# Side-chain recognition between a minibinder and a DjlA domain protein

The starting design was a helical minibinder of 63 residues, set against a co-chaperone DjlA N-terminal domain-containing protein from Pseudomonadota.

Target sequence: MSQKISPQAALIYTMITTSAVDNLMSDPELRRIGWIVKELPVFRDFDETSLIEHAQACGKLMSGPDGLIATLETIASALPEHLRETAYALACEVAVTDDVVIEERRFLQLLRQHLHLDKLTTSAIERGALARHQPL

Starting binder sequence: MSEEMIKELFYIFFAILLALGYTEEEVKKLIKKELKGYSEEEKEKIANEQLKEIKKFEKRLKQ

Structure prediction before any mutation:
């Protein structure tokens, strides 16, 4: 049974779940989630102080029966079609670490499938994320 | 994001790992990976302290 959430909450759930499933919970990854919520246009007018409440709600959903799949279905049902690529891009921003192996992230494969995004599109998004986070 | 919010998010994430079936030892191993520059004894102590907080969040997620 999927929970009804806003599109902004669905994007937050996407980032939380990406970090949790792929063990991307270092201080840089957590700060990156904060930066995304604060700086990106899709979160304009979003109350940053509510981020923890959304993370807790995501955690409750993940803790329930079939929690990962239920969370993916909740995300997919809440996202308008034009934000599906945005969701994938935010997941990639979170998944980008000093390790550059984004395509090996299992959660990203599941997200692509649930959002019905084609491989060409997701590969382009992944390449963009890697390019943005290259060190000097 | 405040340092307190980052800490709470950290606890929430590891609580989710426990809910996904990770053992406490697997969670401690992941926590220790982030504690560069500490002796193994210090890493174990810090990880045990953080695990206690993570388990409090896990209980809240299951309520």
């Amino acid at each position: 049974m999927s929970q009804k959430i806003s599109p902004q909450a669905a994007l937050i759930y996407t980032m939380i779940t990406t970090s949790a499933v792929d063990n991307l919970m270092s201080d840089p990854e957590l700060r990156r989630i904060g930066w995304i919520v604060k700086e990106l246009p899709v979160f304009r007018d979003f109350d940053e102080t509510s981020l923890i409440e959304h993370a807790q709600a995501c955690g409750k959903l993940m803790s329930g029966p079939d929690g990962l799949i239920a969370t993916l279905e909740t995300i997919a049902s809440a996202l308008p079609e034009h934000l599906r690529e945005t969701a994938y891009a935010l997941a990639c921003e979170v998944a980008v670490t000093d390790d550059v192996v984004i395509e090996e992230r299992r959660f990203l494969q599941l997200l692509r499938q649930h959002l019905h995004l084609d491989k060409l599109t997701t590969s382009a998004i992944e390449r963009g994320a890697l390019a943005r986070h290259q060190p000097l | 994001m405040s340092e307190e919010m980052i800490k709470e998010l950290f606890y929430i994430f590891f609580a989710i790992l426990l809910a996904l079936g990770y053992t406490e030892e697997e969670v401690k191993k992941l926590i220790k990976k982030e504690l560069k520059g500490y002796s193994e004894e210090e890493k174990e102590k810090i990880a045990n302290e953080q695990l206690k907080e993570i388990k409090k969040f896990e209980k809240r997620l299951k309520q």

The binder's first helix supplied most of the interface. Near its beginning, E3 formed a salt bridge with target R31, while M5, I6, L9 and F10 covered a hydrophobic surface around target L30 and I52. Farther along, binder F13 lay among mostly nonpolar side chains, and binder I16 and L20 met target M62. The second helix touched target S26, and the third reached target Q56 and G59.

All structures and binding effects described here were computed, not measured.

## 1. M1→Y

The first round replaced the binder's N-terminal methionine with tyrosine, and predicted affinity fell. M1 had rested against target G34 and made a backbone hydrogen bond to target E48. The variant could not be placed reliably, so a poor fit of the rigid ring was only a possible explanation. The starting design remained the reference, the best design so far and the basis for the next substitution.

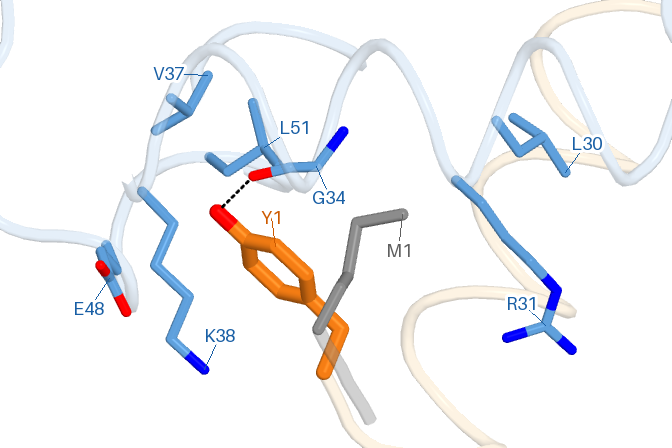
Binder M1→Y near target G34, E48 and L51, with the old side chain in gray, the new one in orange and target residues in blue. The close-ups each come from a single predicted structure, whose polar contacts are dashed; the description keeps to bonds found in a majority of the models.

## 2. F57→W

With F57→W in the binder's third helix, the modelled interaction got stronger. Phenylalanine had only grazed target Q56, whereas tryptophan packed against it, and binder I12 gave up its own contact with that glutamine. The larger indole probably spanned the gap better, offering a broad face to the glutamine side chain. W57 was carried forward in the new reference.

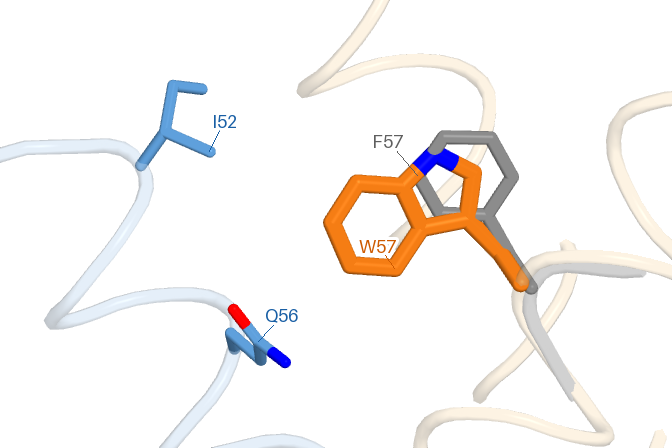
Binder F57→W beside target I52 and Q56.

## 3. M5→E and F13→A

Combining M5→E and F13→A in the first helix gave a much lower predicted affinity. Binder M5 had lain against target E48 and I52, and binder F13 against target I16, S19, M25, L30 and I33. No dependable binding arrangement emerged for the variant. The pair removed considerable hydrophobic surface, but this round could not apportion the loss between them. Neither was kept.

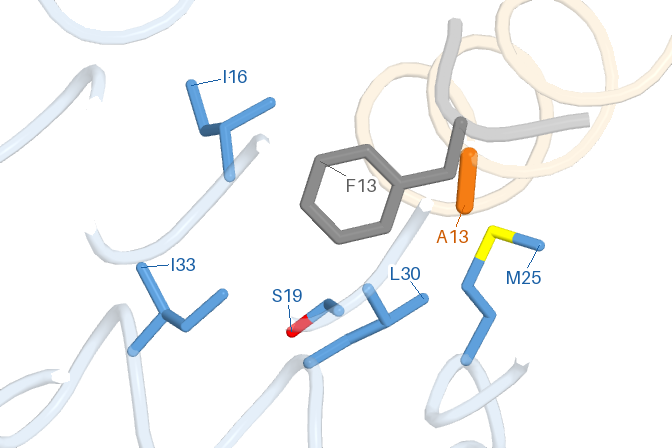
Binder F13→A among target I16, S19, M25, L30 and I33, with the variant laid onto the earlier design's pose.

## 4. A19→Y and W57→Y

Predicted affinity fell sharply when the binder received both A19→Y and W57→Y. A19 had sat against target S63 and W57 against target Q56, but the variant's position on the target was uncertain. Tyrosine may have been too bulky in place of alanine, too small in place of tryptophan, or both. The reference was unchanged.

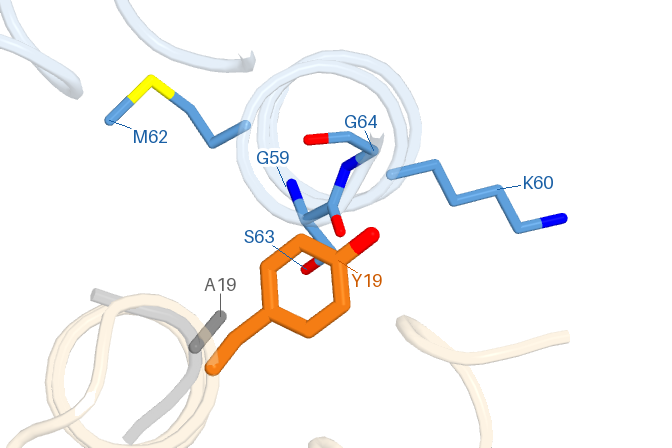
Binder A19→Y near target G59, M62 and S63, with the variant superimposed on the earlier design's pose.

## 5. E34→Q

The substitution E34→Q removed a charge from the binder's second helix, and the modelled interaction got weaker. Glutamine preserved the contact with target S26 and added a hydrogen bond to the backbone of target M25. Elsewhere, binder L9 gained target L51, while binder L17 lost target M25. A new hydrogen bond must repay the cost of displacing water and need not bring a net gain, although these mixed changes did not clearly explain the decline. The reference retained E34.

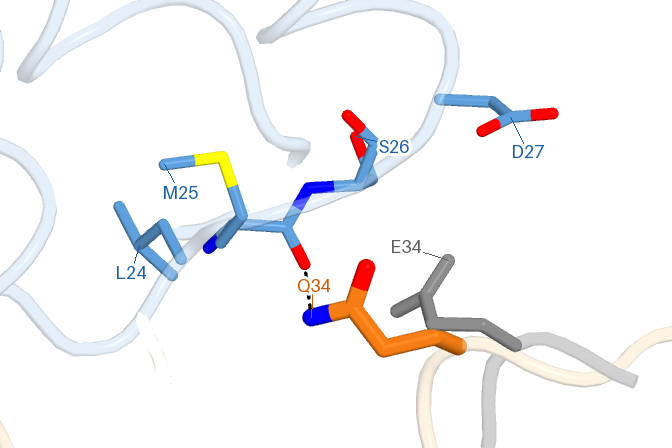
Binder E34→Q alongside target L24, M25, S26 and D27.

## 6. F10→K

Predicted affinity rose with F10→K in the first helix. Phenylalanine had leaned on target L30; lysine maintained that contact and formed a salt bridge with target D27. Lysine plausibly suited this boundary between nonpolar and acidic surface, since its methylene chain could cover the leucine while its amino group reached the carboxylate. The gain came despite lost contacts between binder M1 and target G34, and between binder L9 and target L30. This variant, carrying K10 and W57, became the reference.

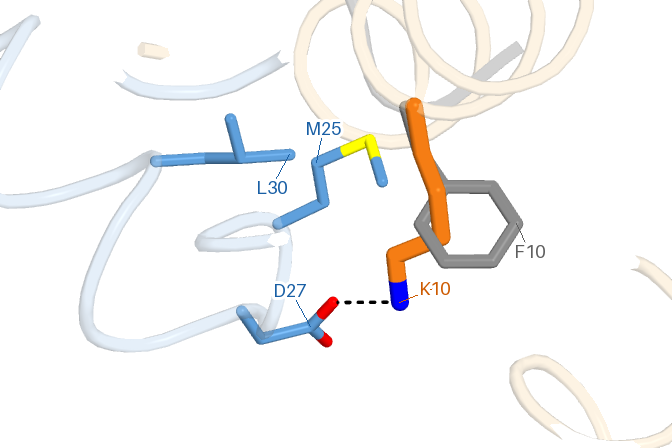
Binder F10→K with target M25, D27 and L30.

## 7. L9→Y and F13→M

Together, L9→Y and F13→M made the modelled interaction much weaker. Binder L9 had contacted target I52, and tyrosine extended its reach to target I16, L30 and A55. Methionine at binder position 13 retained target I16, S19 and M25 and added A20, but lost L30 and I33. Nearby, binder M5 separated from target E48 and L51, and binder I6 from target L30.

The two substitutions, about a helical turn apart, may have altered how the helix was seated. Their effects could not be separated, and both were discarded.

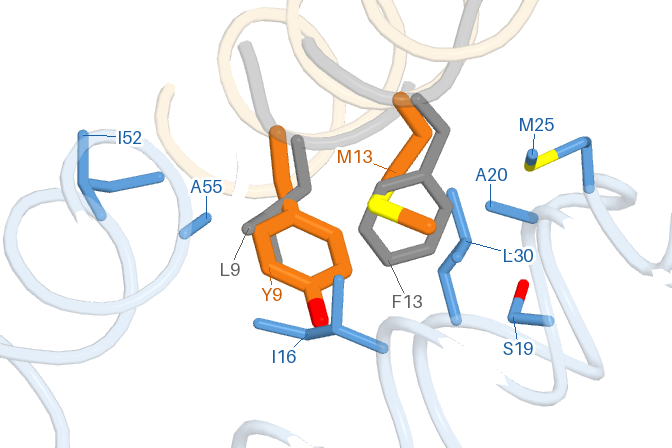
Binder L9→Y and F13→M amid target I16, M25, L30, I52 and A55.

## 8. E34→K

Reversing a binder charge with E34→K left predicted affinity about the same. Lysine only brushed target S26, where glutamate had packed. Binder Y22 lost its hydrogen bond to target N23, which binder L30 now touched, and binder I6 lost contact with target L30. This edge of the interface apparently had no strict need for a negative charge. The reference stayed as it was.

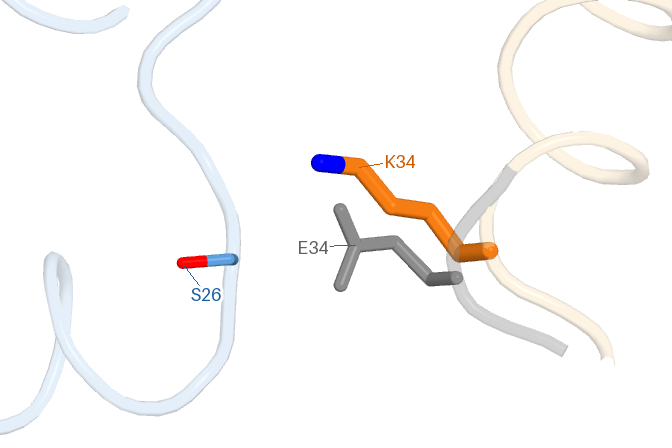
Binder E34→K next to target S26.

## 9. I6→W

After I6→W in the first helix, predicted affinity was far lower. Tryptophan retained isoleucine's contacts with target L30 and R31 and also reached target G34. However, binder M1 lost its backbone hydrogen bond to target E48, and binder M5 drew away from target E48 and L51. The indole may have been too bulky for the helix to lie comfortably, even though it touched more of the target. I6 was retained.

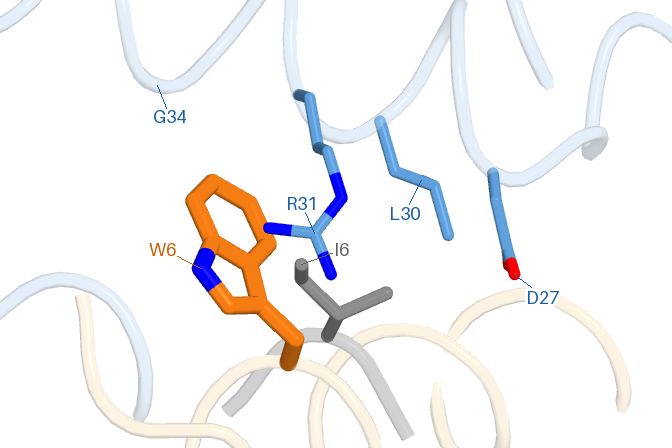
Binder I6→W facing target D27, L30, R31 and G34.

## 10. M1→H

The N-terminal substitution M1→H greatly weakened the modelled interaction. In the reference, methionine lay against target E48 and L51 and made a backbone hydrogen bond to E48. Histidine found no stable contact, and binder M5 also lost target E48, although binder L9 regained target L30. Taken with the tyrosine of round 1, this suggested that a flexible, nonpolar chain suited the terminus better than a ring bearing polar atoms. M1 stayed.

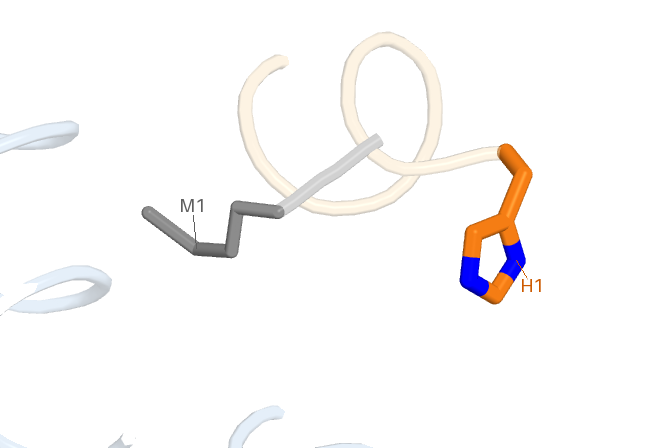
Binder M1→H, with the old binder laid onto the new pose and no target residue close enough to be drawn.

## 11. L9→I

Exchanging leucine for its isomer, L9→I, brought a large fall in predicted affinity. Isoleucine still touched target I52 and added L51, while binder M5 lost target E48. These modest changes did not explain the size of the effect. Isoleucine branches closer to the backbone than leucine, which may have made it an awkward fit at this point in the helix. The reference kept L9.

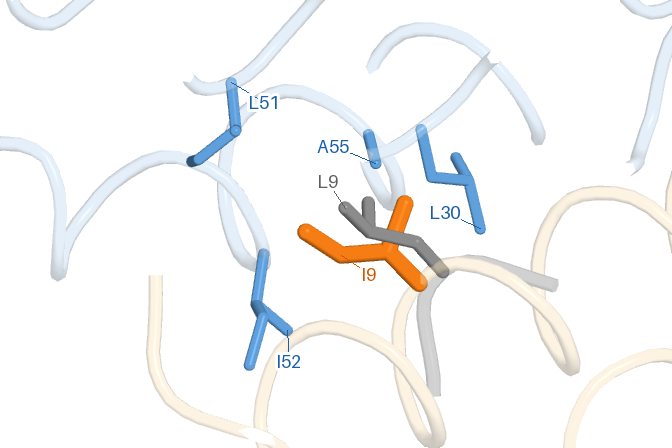
Binder L9→I near target L30, L51, I52 and A55.

## 12. F13→G and E34→Q

Predicted affinity was higher with the pair F13→G and E34→Q. Binder F13 had nestled against target I16, S19, M25, L30 and I33, whereas glycine made only glancing contact with target A20 and M25. Binder Q34 skimmed target M25 and S26, where glutamate had packed against S26. Binder M1 and E8 regained target G34 and I52, respectively, and binder L17 lost target M25.

The contacts offered no clear explanation, particularly as glycine usually destabilizes a helix. Removing the ring may have let the helix settle differently. E34→Q alone had lowered predicted affinity, but on an earlier reference, and F13→G was never tested alone. Both substitutions entered the new reference.

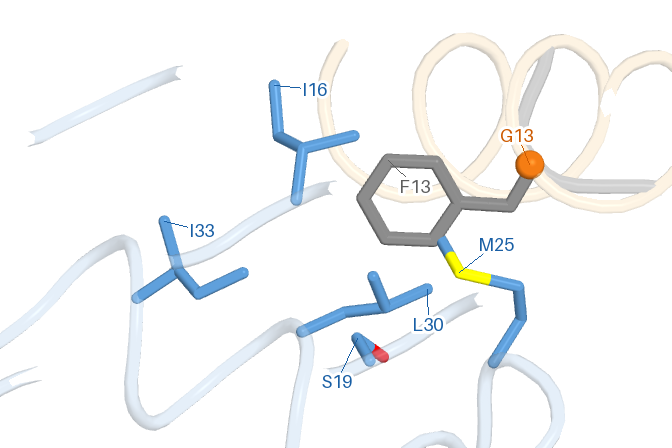
Binder F13→G among target I16, S19, M25, L30 and I33.

## 13. I16→M

The modelled interaction was essentially unchanged by I16→M in the binder's first helix. Both side chains contacted target G59 and M62, with methionine trading target A20 for target I16. This patch seemed able to accommodate either of two hydrophobic side chains of similar size. The reference kept its isoleucine.

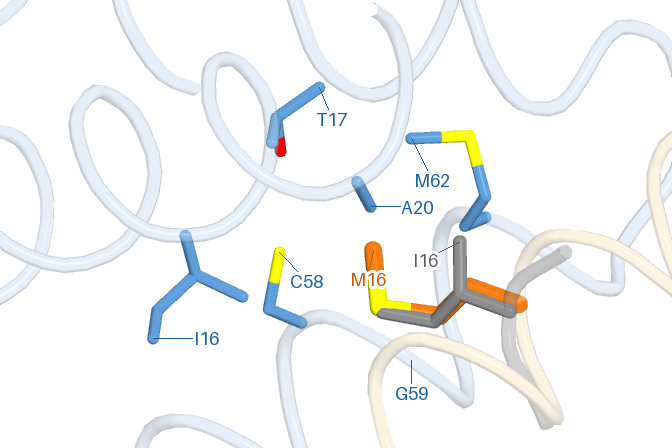
Binder I16→M beside target I16, A20, G59 and M62.

## 14. Q34→Y and L61→Q

When Q34→Y in the second helix accompanied L61→Q in the third, predicted affinity fell steeply. Tyrosine packed against target L24, replacing glutamine's faint contacts with target M25 and S26. Binder L61 had covered target Q56, G59 and K60, but Q61 held no lasting contact. Binder M1 and M5 also lost their interactions with target E48, while binder I12 regained target Q56.

A helical glycine such as target G59 leaves a shallow hollow that leucine can cover, so losing that packing was a plausible cause. A contribution from the tyrosine could not be excluded, and neither substitution was carried forward.

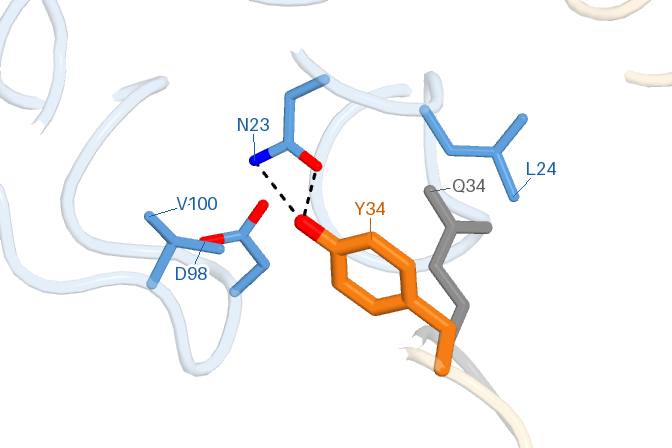
Binder Q34→Y near target N23, L24, D98 and V100, with the old binder superimposed on the new pose.

## 15. I12→F

The first-helix substitution I12→F gave a much weaker modelled interaction. Isoleucine had rested on target A55, and the variant had no trustworthy placement. Because an alanine lets a partner helix approach closely, there may have been too little room for a phenyl ring. I12 remained in the reference.

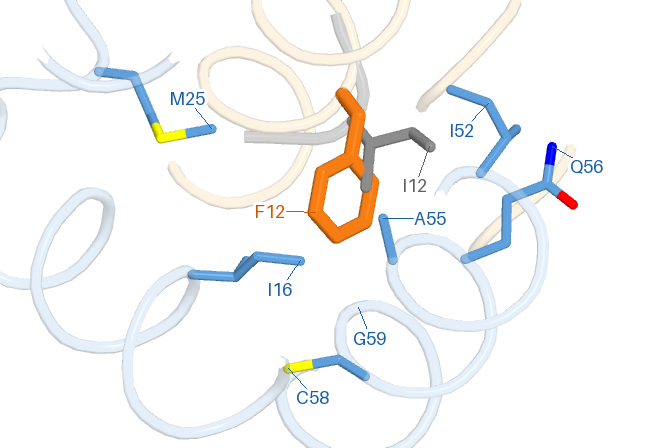
Binder I12→F with target I52, A55, Q56 and G59.

## 16. M5→E

With M5→E alone, predicted affinity held about level. Binder M5 had contacted target E48, L51 and I52; glutamate retained only I52, and binder M1 lost its backbone hydrogen bond to target E48. The reference did not change.

This tolerance suggested that the lost E48 contacts in earlier rounds were not enough to explain those declines. It also cast suspicion on F13→A in round 3, although the background differed and the acceptance of glycine there argued against a simple need for bulk.

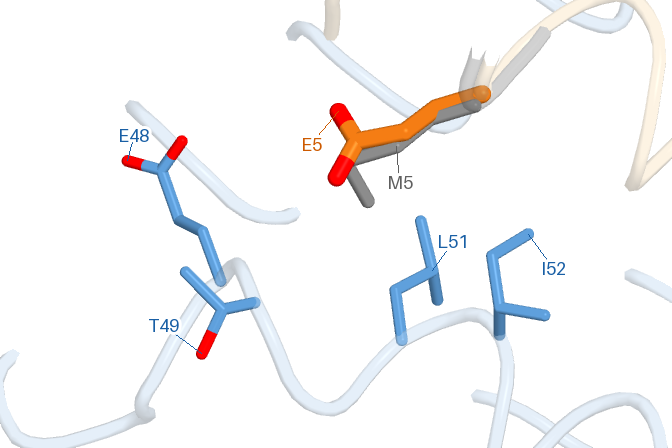
Binder M5→E near target E48, T49, L51 and I52.

## The final design

The best design overall was the reference established in round 12. It carried F10→K, F13→G, E34→Q and F57→W, and its predicted affinity was far higher than that of the start, with a confidently modelled interface.

Final binder sequence: MSEEMIKELKYIGFAILLALGYTEEEVKKLIKKQLKGYSEEEKEKIANEQLKEIKKWEKRLKQ

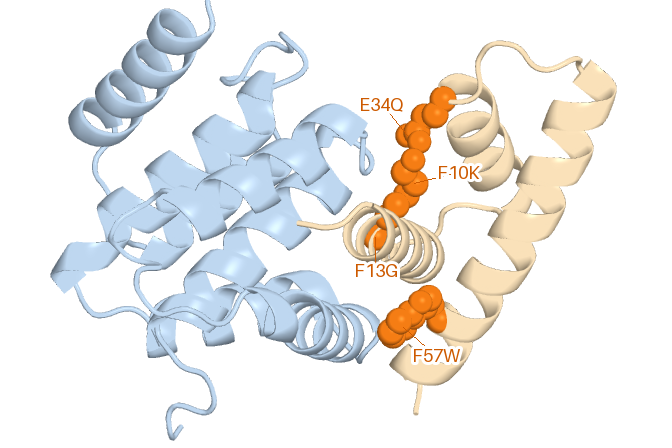
The whole final complex, with the target in pale blue, the binder in pale orange and the side chains that differ from the start as orange spheres.

## What this target wants from a binder

The predictions favored a first helix with a largely aliphatic face: binder I6 against target L30 and R31, binder L9 against target L51 and I52, and binder I12 over target A55. Methionine was preferred at binder position 1, while either isoleucine or methionine served at position 16, against target G59 and M62. Complementary charges bordered this face, with binder E3 paired to target R31 and binder K10 to target D27. On the third helix, the favored design placed W57 against target Q56 and kept L61 over target G59.

Binder position 5 tolerated glutamate, and position 34 showed no consistent charge preference. Glycine at position 13 was favored in company with Q34, the only setting in which it was tested.

The predictions argued against aromatic rings at binder positions 1, 6 and 12, and against isoleucine at position 9. Tyrosine at 9, 19, 34 or 57, alanine or methionine at 13, and glutamine at 61 were suspect only as members of unfavorable pairs. Along the first helix, a side chain's shape appeared to matter more to predicted affinity than how much of the target it touched.